# Fitting a minibinder to a GyrI-like protein

The target was a bacterial GyrI-like small molecule binding domain-containing protein.

Target sequence: MKLDLFKENKADYVAPKQPKLVSIKECCYLAINGQGAPGSAGFQEAIEALYAMAYTIKMTRKAAGKGDYTICKLEAQWWYEGNEDVAEVSQDQWSWQLLIRTPDTVEQADLQAASEVLIKKGKSTLTGNVQLIHLEEGRCLQVLHVGPYEDECRSIELLKDHAKELGLVFSGNHHEIYISDPRRTPAERLKTILRYPVSELEEGLPS

Starting binder sequence: DDDEVELEIELKNGDTYTITVKKDKGKLWTEDDVTIFAYSYKNDDGDDSYQVFVEKKDGEDEEYEVKVN

Co-folded model of the target and the binder:
Amino acid sequence: MKLDLFKENKADYVAPKQPKLVSIKECCYLAINGQGAPGSAGFQEAIEALYAMAYTIKMTRKAAGKGDYTICKLEAQWWYEGNEDVAEVSQDQWSWQLLIRTPDTVEQADLQAASEVLIKKGKSTLTGNVQLIHLEEGRCLQVLHVGPYEDECRSIELLKDHAKELGLVFSGNHHEIYISDPRRTPAERLKTILRYPVSELEEGLPS
Amino acid sequence: DDDEVELEIELKNGDTYTITVKKDKGKLWTEDDVTIFAYSYKNDDGDDSYQVFVEKKDGEDEEYEVKVN
């Protein structure tokens, strides 16, 4: 039997074209951190390392009789670590964390076993930076963005406007879930889930 | 490109996929119900070798063969 986390957690991926509140419980991820623009060589190398680790863990667990699962779609969180708004900063200064969601049965020992396989194959440079992490984003607003990545500002404005209508503000990192493969999907049909954790404004303050 | 290798991947059901992988790089390929991830490495004897993973949407891996061109 092969576990598919996307199908088992449909509520986490509800993203209509209008923003919607969702509650995102703690999730387990393979993660790799970096800095720089989307599409940079470092970004691409990190994606390759993340997938090499993800598929090697799947393979070694299956061979050990620990079950099997579908590799989830790529996700990323984006932020800027300085004092400026991330929207005001060149993309080559953005920080990112690339993510692939894993079953909670995947443990640190599984990463160690997969790392040993990859080291023997000479694939140790970035794969050693892949970590197993847990994130709980809690209450979030999500929207489905359909179209080129460069048009995301329009969908982000929808999220901001909806947050304002609900008395909420963004309280965490910009999170993207890449539903479509950009190499096989025309830009105008790309589907990306955009997610922001939200929190309430202080009650009673004039604005 | 001199540092690219063409891999032919034939599934048990007879479907074939051709992908190109650069030496020392990986490649993710998705077509319809099939996802293929491949990367190159040097084996214990120092020869070029390739690891290929094939995954179908319906939750079952396919048996497959790989030919290097």

All structures and binding effects here were computed, and only experiments could confirm them.

## The contacts around target Lys123 and Tyr55

In the first step, upon changing binder Asp24 to Glu, the modelled complex formed about as readily. This loop residue hydrogen-bonded to target Lys123 through its backbone both before and after, which probably explains why a longer side chain mattered little. Binder Thr30 did lose its backbone hydrogen bond to target Arg184. The parent sequence, meaning the best design so far, stayed unchanged.

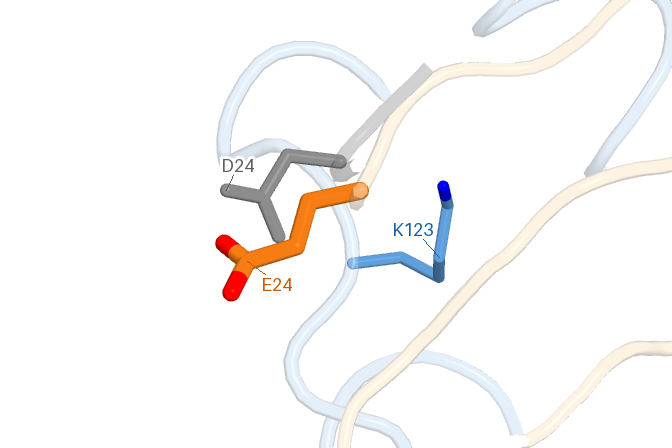
Binder Asp24 to Glu beside target Lys123, with the old side chain gray, the new one orange and the target blue. Dashes in these pictures mark polar contacts in a single prediction; a bond that most other predictions lack is treated as absent in the text.

When the binder carried Ser40 to Trp, its predicted affinity fell. Serine, on strand 4, had made a backbone hydrogen bond to target Lys123, whereas the variant could not be placed reliably. Perhaps so close an approach left no room for an indole ring.

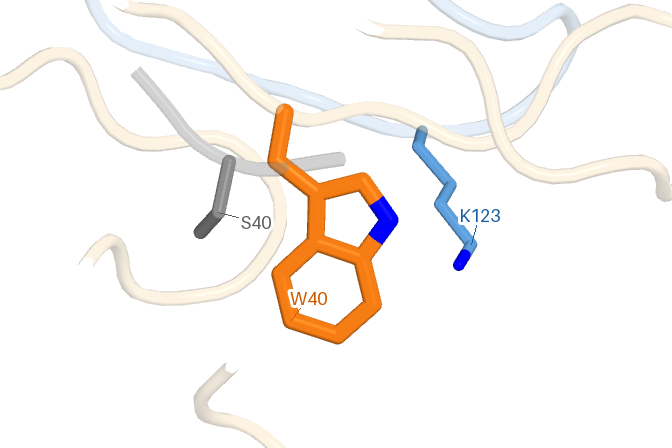
Binder Ser40 to Trp beside target Lys123.

Applied to the same binder strand, Thr35 to Trp was predicted to be detrimental to binding. Threonine had only grazed target Tyr55. You might expect a larger residue to close that gap, but tryptophan left the binder's position uncertain.

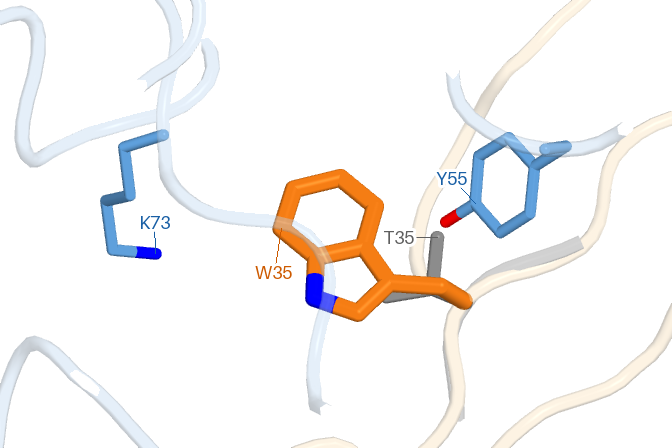
Binder Thr35 to Trp, overlaid on the earlier pose, near target Tyr55 and Lys73.

The Phe37 to His variant, modelled with the target, seemed a weaker binder. Phenylalanine had rested against the target's helical Tyr51, Ala52 and Tyr55, and histidine gave no dependable complex. A smaller, more polar ring presumably suited that hydrophobic surface less well.

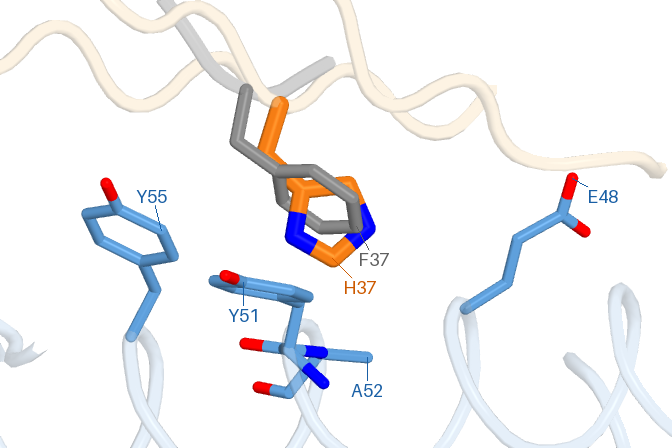
Binder Phe37 to His among target Glu48, Tyr51, Ala52 and Tyr55.

## The target's Arg184 loop and the binder's strands

Upon changing binder Glu31 to Asp, the complex was predicted to form more readily, and this variant became the parent sequence. Glutamate had lain against target Arg184 in a salt bridge, while the shorter aspartate made no lasting contact. Elsewhere, though, binder Thr30 gained packing with target Asp181, and binder Glu55 with target Tyr55 and Ile71. Releasing the loop's salt bridge may have let the strands settle more closely.

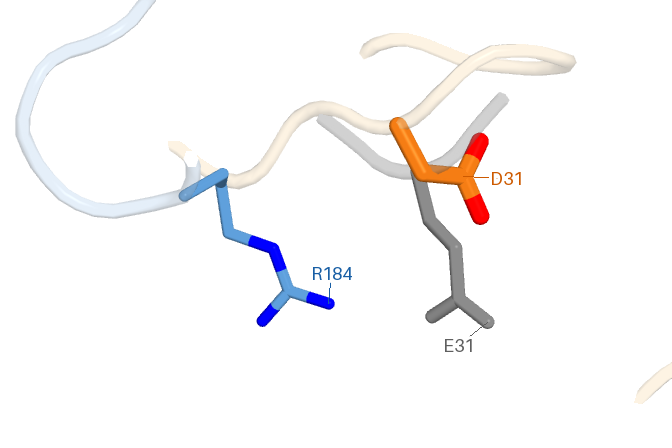
Binder Glu31 to Asp beside target Arg184.

With Phe53 to Tyr on strand 5, the binder's computed affinity fell sharply. Phenylalanine had sat against target Tyr55 and Met59, and the variant found no convincing arrangement. Burying a hydroxyl without a hydrogen-bond partner is costly, and that may have been the difficulty.

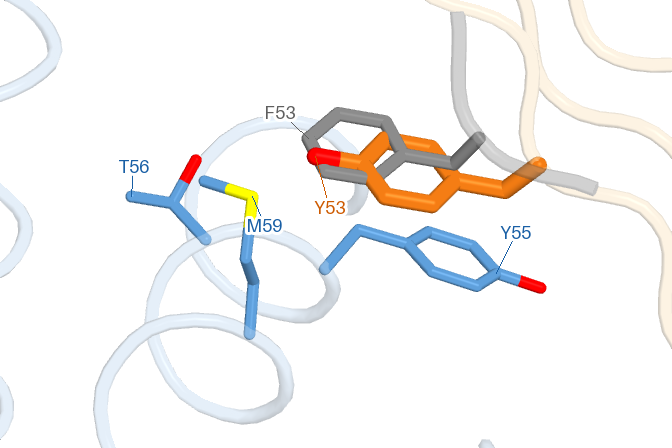
Binder Phe53 to Tyr near target Tyr55, Thr56 and Met59.

Further along that binder strand, Glu55 to Val was predicted to be highly detrimental. Consider what glutamate had done on the target: it formed salt bridges with Lys2 and Lys58, hydrogen-bonded to Tyr55 and the Ile71 backbone, and packed against Tyr55, Lys58, Thr70 and Ile71. Short, uncharged valine could supply none of that polar chemistry, which was probably why no reliable complex emerged.

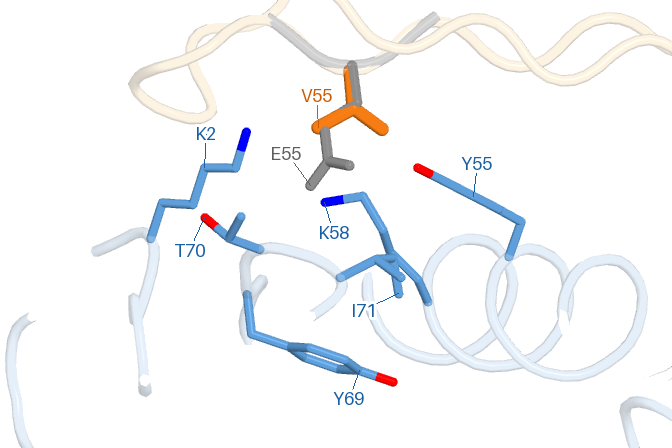
Binder Glu55 to Val, overlaid on the earlier pose, near target Lys2, Tyr55, Lys58, Thr70 and Ile71.

Modelled in the complex, the Phe37 to Tyr variant appeared a much weaker binder. The fit against target Tyr51, Ala52 and Tyr55 gave way to an uncertain placement. Together with histidine, this suggested that the patch favored a fully nonpolar ring.

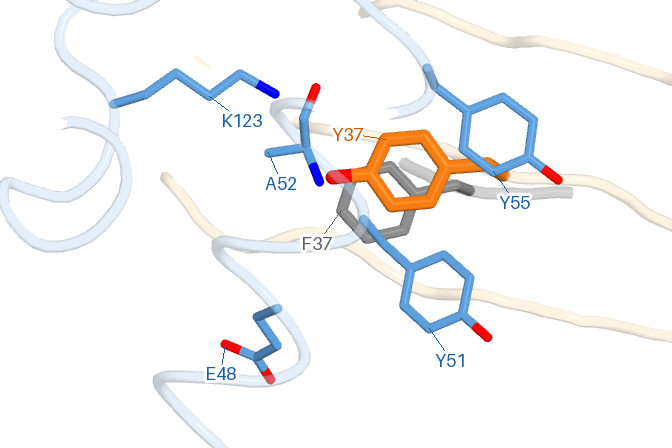
Binder Phe37 to Tyr among target Glu48, Tyr51, Ala52, Tyr55 and Lys123.

After binder Trp29 to Tyr, on strand 3, the computed complex formed less readily. Tryptophan had merely brushed target Arg184, and tyrosine held no persistent contact. So small a difference did not really explain the result.

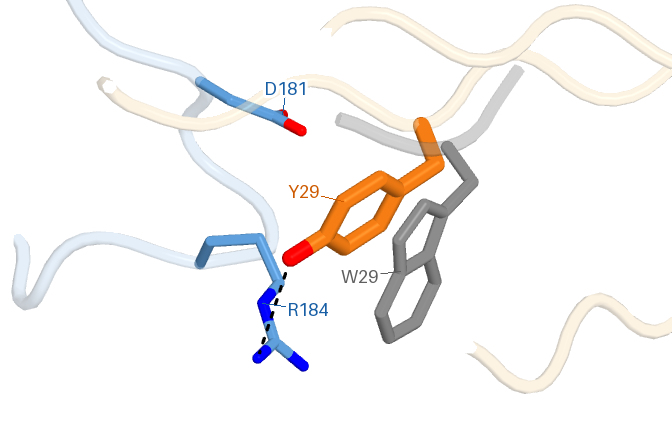
Binder Trp29 to Tyr near target Asp181 and Arg184.

When the binder carried Tyr41 to Gly, its expected affinity dropped steeply. The ring had leaned on target Lys121, and without it the binder had no well-defined position. Glycine removed that packing and, being a poor strand former, may also have loosened strand 4.

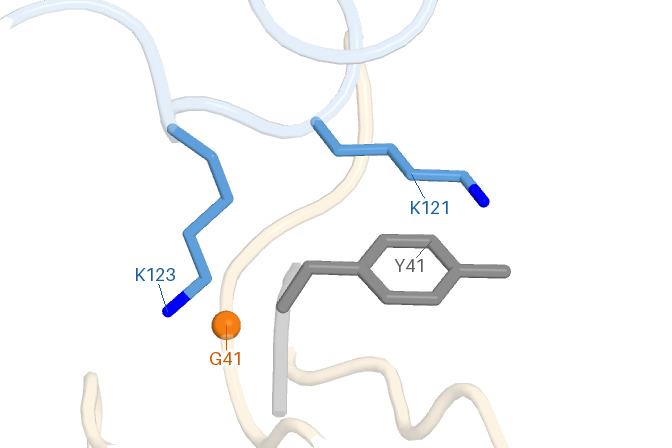
Binder Tyr41 to Gly, overlaid on the earlier pose, near target Lys121 and Lys123.

## The binder loop facing target Glu45 and Glu48

Applied to this binder loop, Lys25 to Arg was predicted to be beneficial, and it joined Asp31 in the parent sequence. The salt bridge moved from target Glu45 to Glu48, which arginine's broad guanidinium group may have reached more comfortably. Binder Phe37 gained packing with target Glu48, and binder Phe53 with target Thr56. Meanwhile, target Lys2 traded its salt bridge with binder Glu55 for a hydrogen bond to the backbone of binder Gly59.

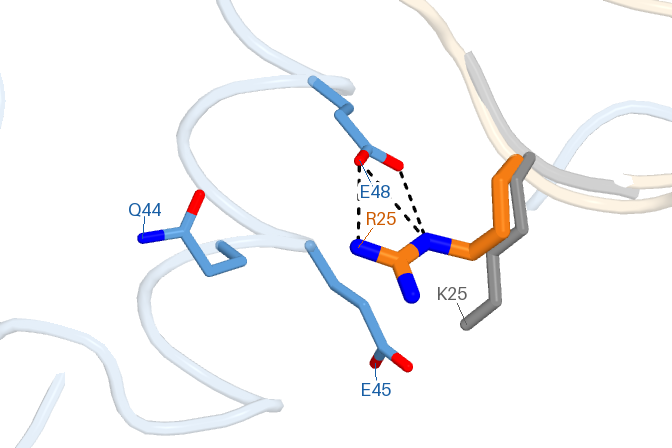
Binder Lys25 to Arg near target Gln44, Glu45 and Glu48.

Next door, the modelled Gly26 to Ser variant seemed a stronger binder, and this substitution was also carried forward. Serine preserved glycine's backbone hydrogen bond to target Glu48 and added packing against that residue, while binder Phe37 lost its own contact there. Being less flexible, serine may also have steadied the loop. Farther away, binder Glu60 gained a hydrogen bond to the backbone of target Lys2.

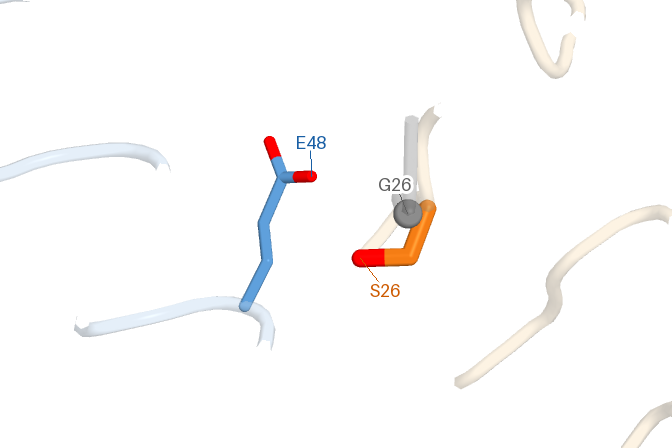
Binder Gly26 to Ser beside target Glu48.

## The surfaces at target Lys121 and Tyr51

Upon changing binder Tyr41 to Ile, the predicted complex formed less readily. Isoleucine still lay against target Lys121, but binder Tyr39 lost its hydrogen bond to that lysine. Also gone were binder Leu28's backbone hydrogen bond to target Arg183 and binder Thr30's packing with target Asp181. The tyrosine may therefore have helped align the wider interface.

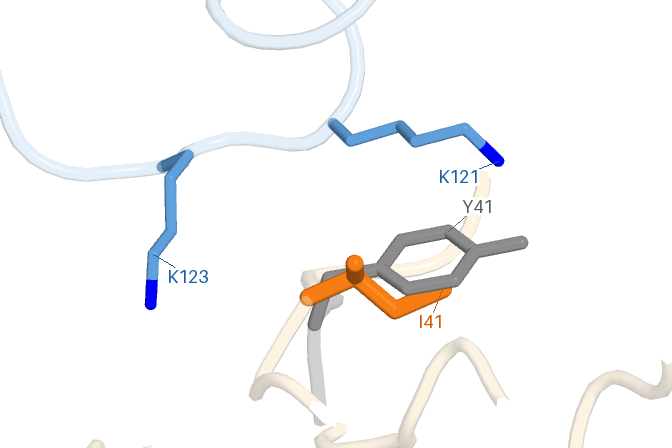
Binder Tyr41 to Ile near target Lys121 and Lys123.

With Leu28 to Asp on strand 3, the binder's computed affinity fell a long way. Leucine had nestled against target Tyr51 and Arg183, with a backbone hydrogen bond to the latter. An acid near an arginine might sound attractive, yet no trustworthy arrangement emerged, suggesting that hydrophobic packing mattered more here.

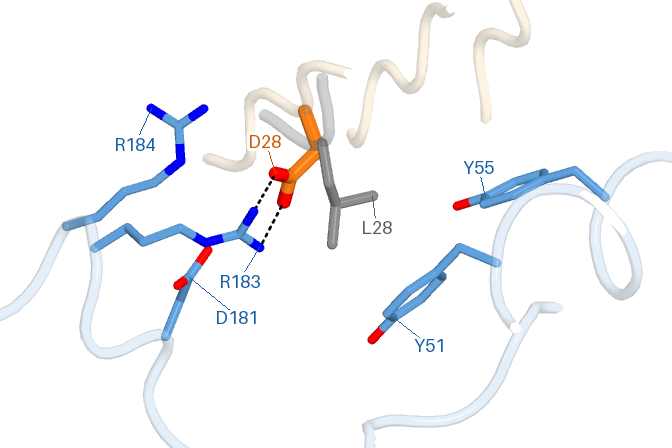
Binder Leu28 to Asp among target Tyr51, Tyr55, Asp181, Arg183 and Arg184.

On binder strand 5, Gln51 to Val was predicted to harm binding. A hydrogen bond to target Lys121 became simple packing, and binder Tyr39 lost its bond to the same lysine. Binder Gly59 and Glu60 also lost their hydrogen bonds with target Lys2. Target Lys121 apparently benefited from polar partners as well as nonpolar cover.

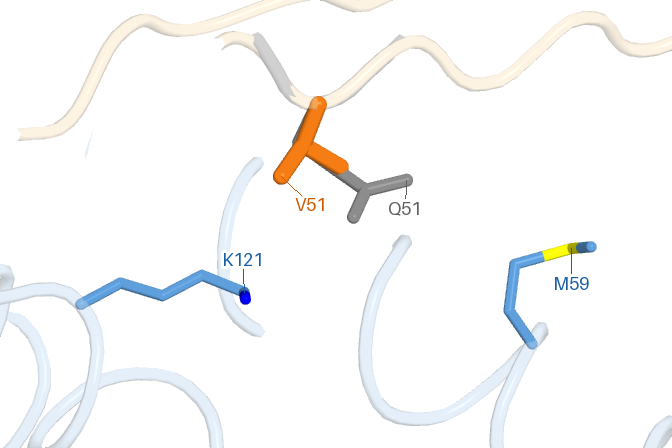
Binder Gln51 to Val near target Met59 and Lys121.

## The target helix around Lys58 and Met59

The Asp61 to Glu variant, as modelled, looked a weaker binder. On the target, aspartate had paired with Lys2 and Lys58 despite the like charge of Asp68 nearby, while glutamate paired with Lys62 instead. Binder Glu55 regained its salt bridge to target Lys2 but lost packing with target Tyr55, and binder Asp58 and Gly59 let go of target Lys7 and Lys2, respectively. The extra length seemed to disturb this binder loop.

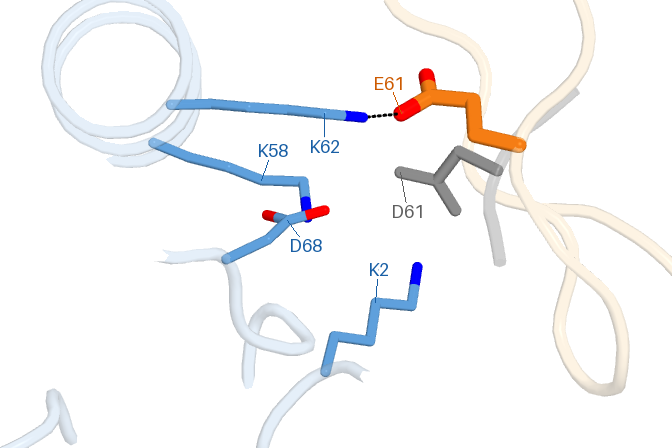
Binder Asp61 to Glu among target Lys2, Lys58, Lys62 and Asp68.

When binder Phe53 to Tyr was repeated, in a parent sequence now containing Arg25 and Ser26, the modelled complex again formed less readily. The penalty was milder at this step, and tyrosine kept phenylalanine's packing with target Tyr55 and Met59. Those contacts did not explain the loss, although a poorly accommodated hydroxyl would fit both attempts.

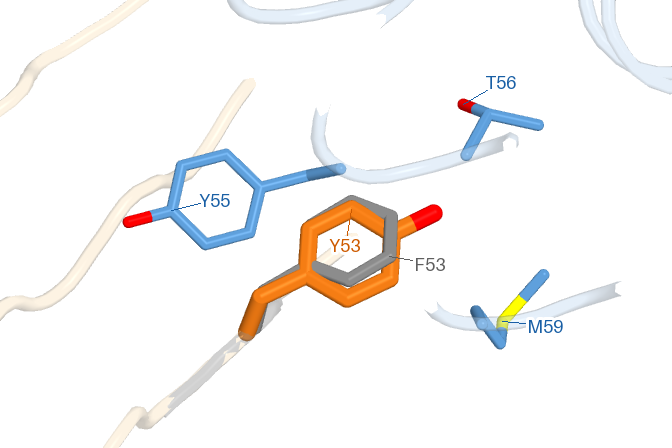
Binder Phe53 to Tyr beside target Tyr55, Thr56 and Met59.

## The interface as a whole

The best design combined Glu31 to Asp, Lys25 to Arg and Gly26 to Ser. It was predicted to bind far better than the starting sequence, with a confidently modelled interface.

Final binder sequence: DDDEVELEIELKNGDTYTITVKKDRSKLWTDDDVTIFAYSYKNDDGDDSYQVFVEKKDGEDEEYEVKVN

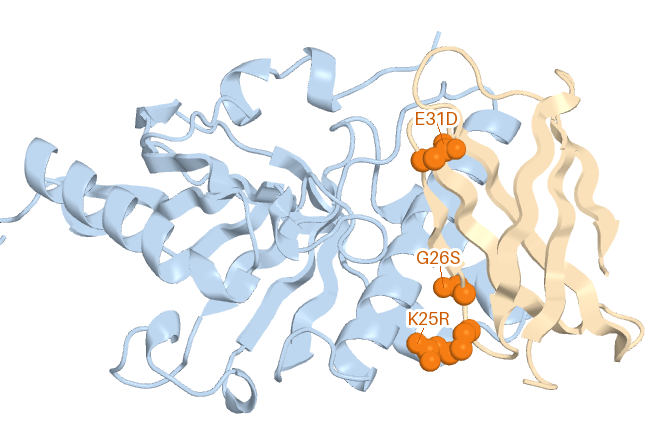
The final complex, with the target pale blue, the binder pale orange and side chains that differ from the start as orange spheres.

So what did this target want? On the binder's strands, the predictions favored nonpolar Leu28, Phe37 and Phe53 against the target's helical surface of Tyr51, Ala52, Tyr55 and Met59. Beside that patch, they favored an acid at binder position 55, facing target Lys58, and the rings and hydrogen-bonding groups of binder Tyr39, Tyr41 and Gln51 around target Lys121.

The predicted gains all came from substitutions in binder loops: arginine at 25 and serine at 26, both facing target Glu48, and the shorter acid at 31. Aspartate was also preferred at binder position 61, as was tryptophan at 29, while either acid served at 24.

As for what to avoid in the binder, the predictions argued against added polarity at 28, 37 or 53, tryptophan at 35 or 40, removing the ring at 41, and valine in place of the polar side chains at 51 or 55.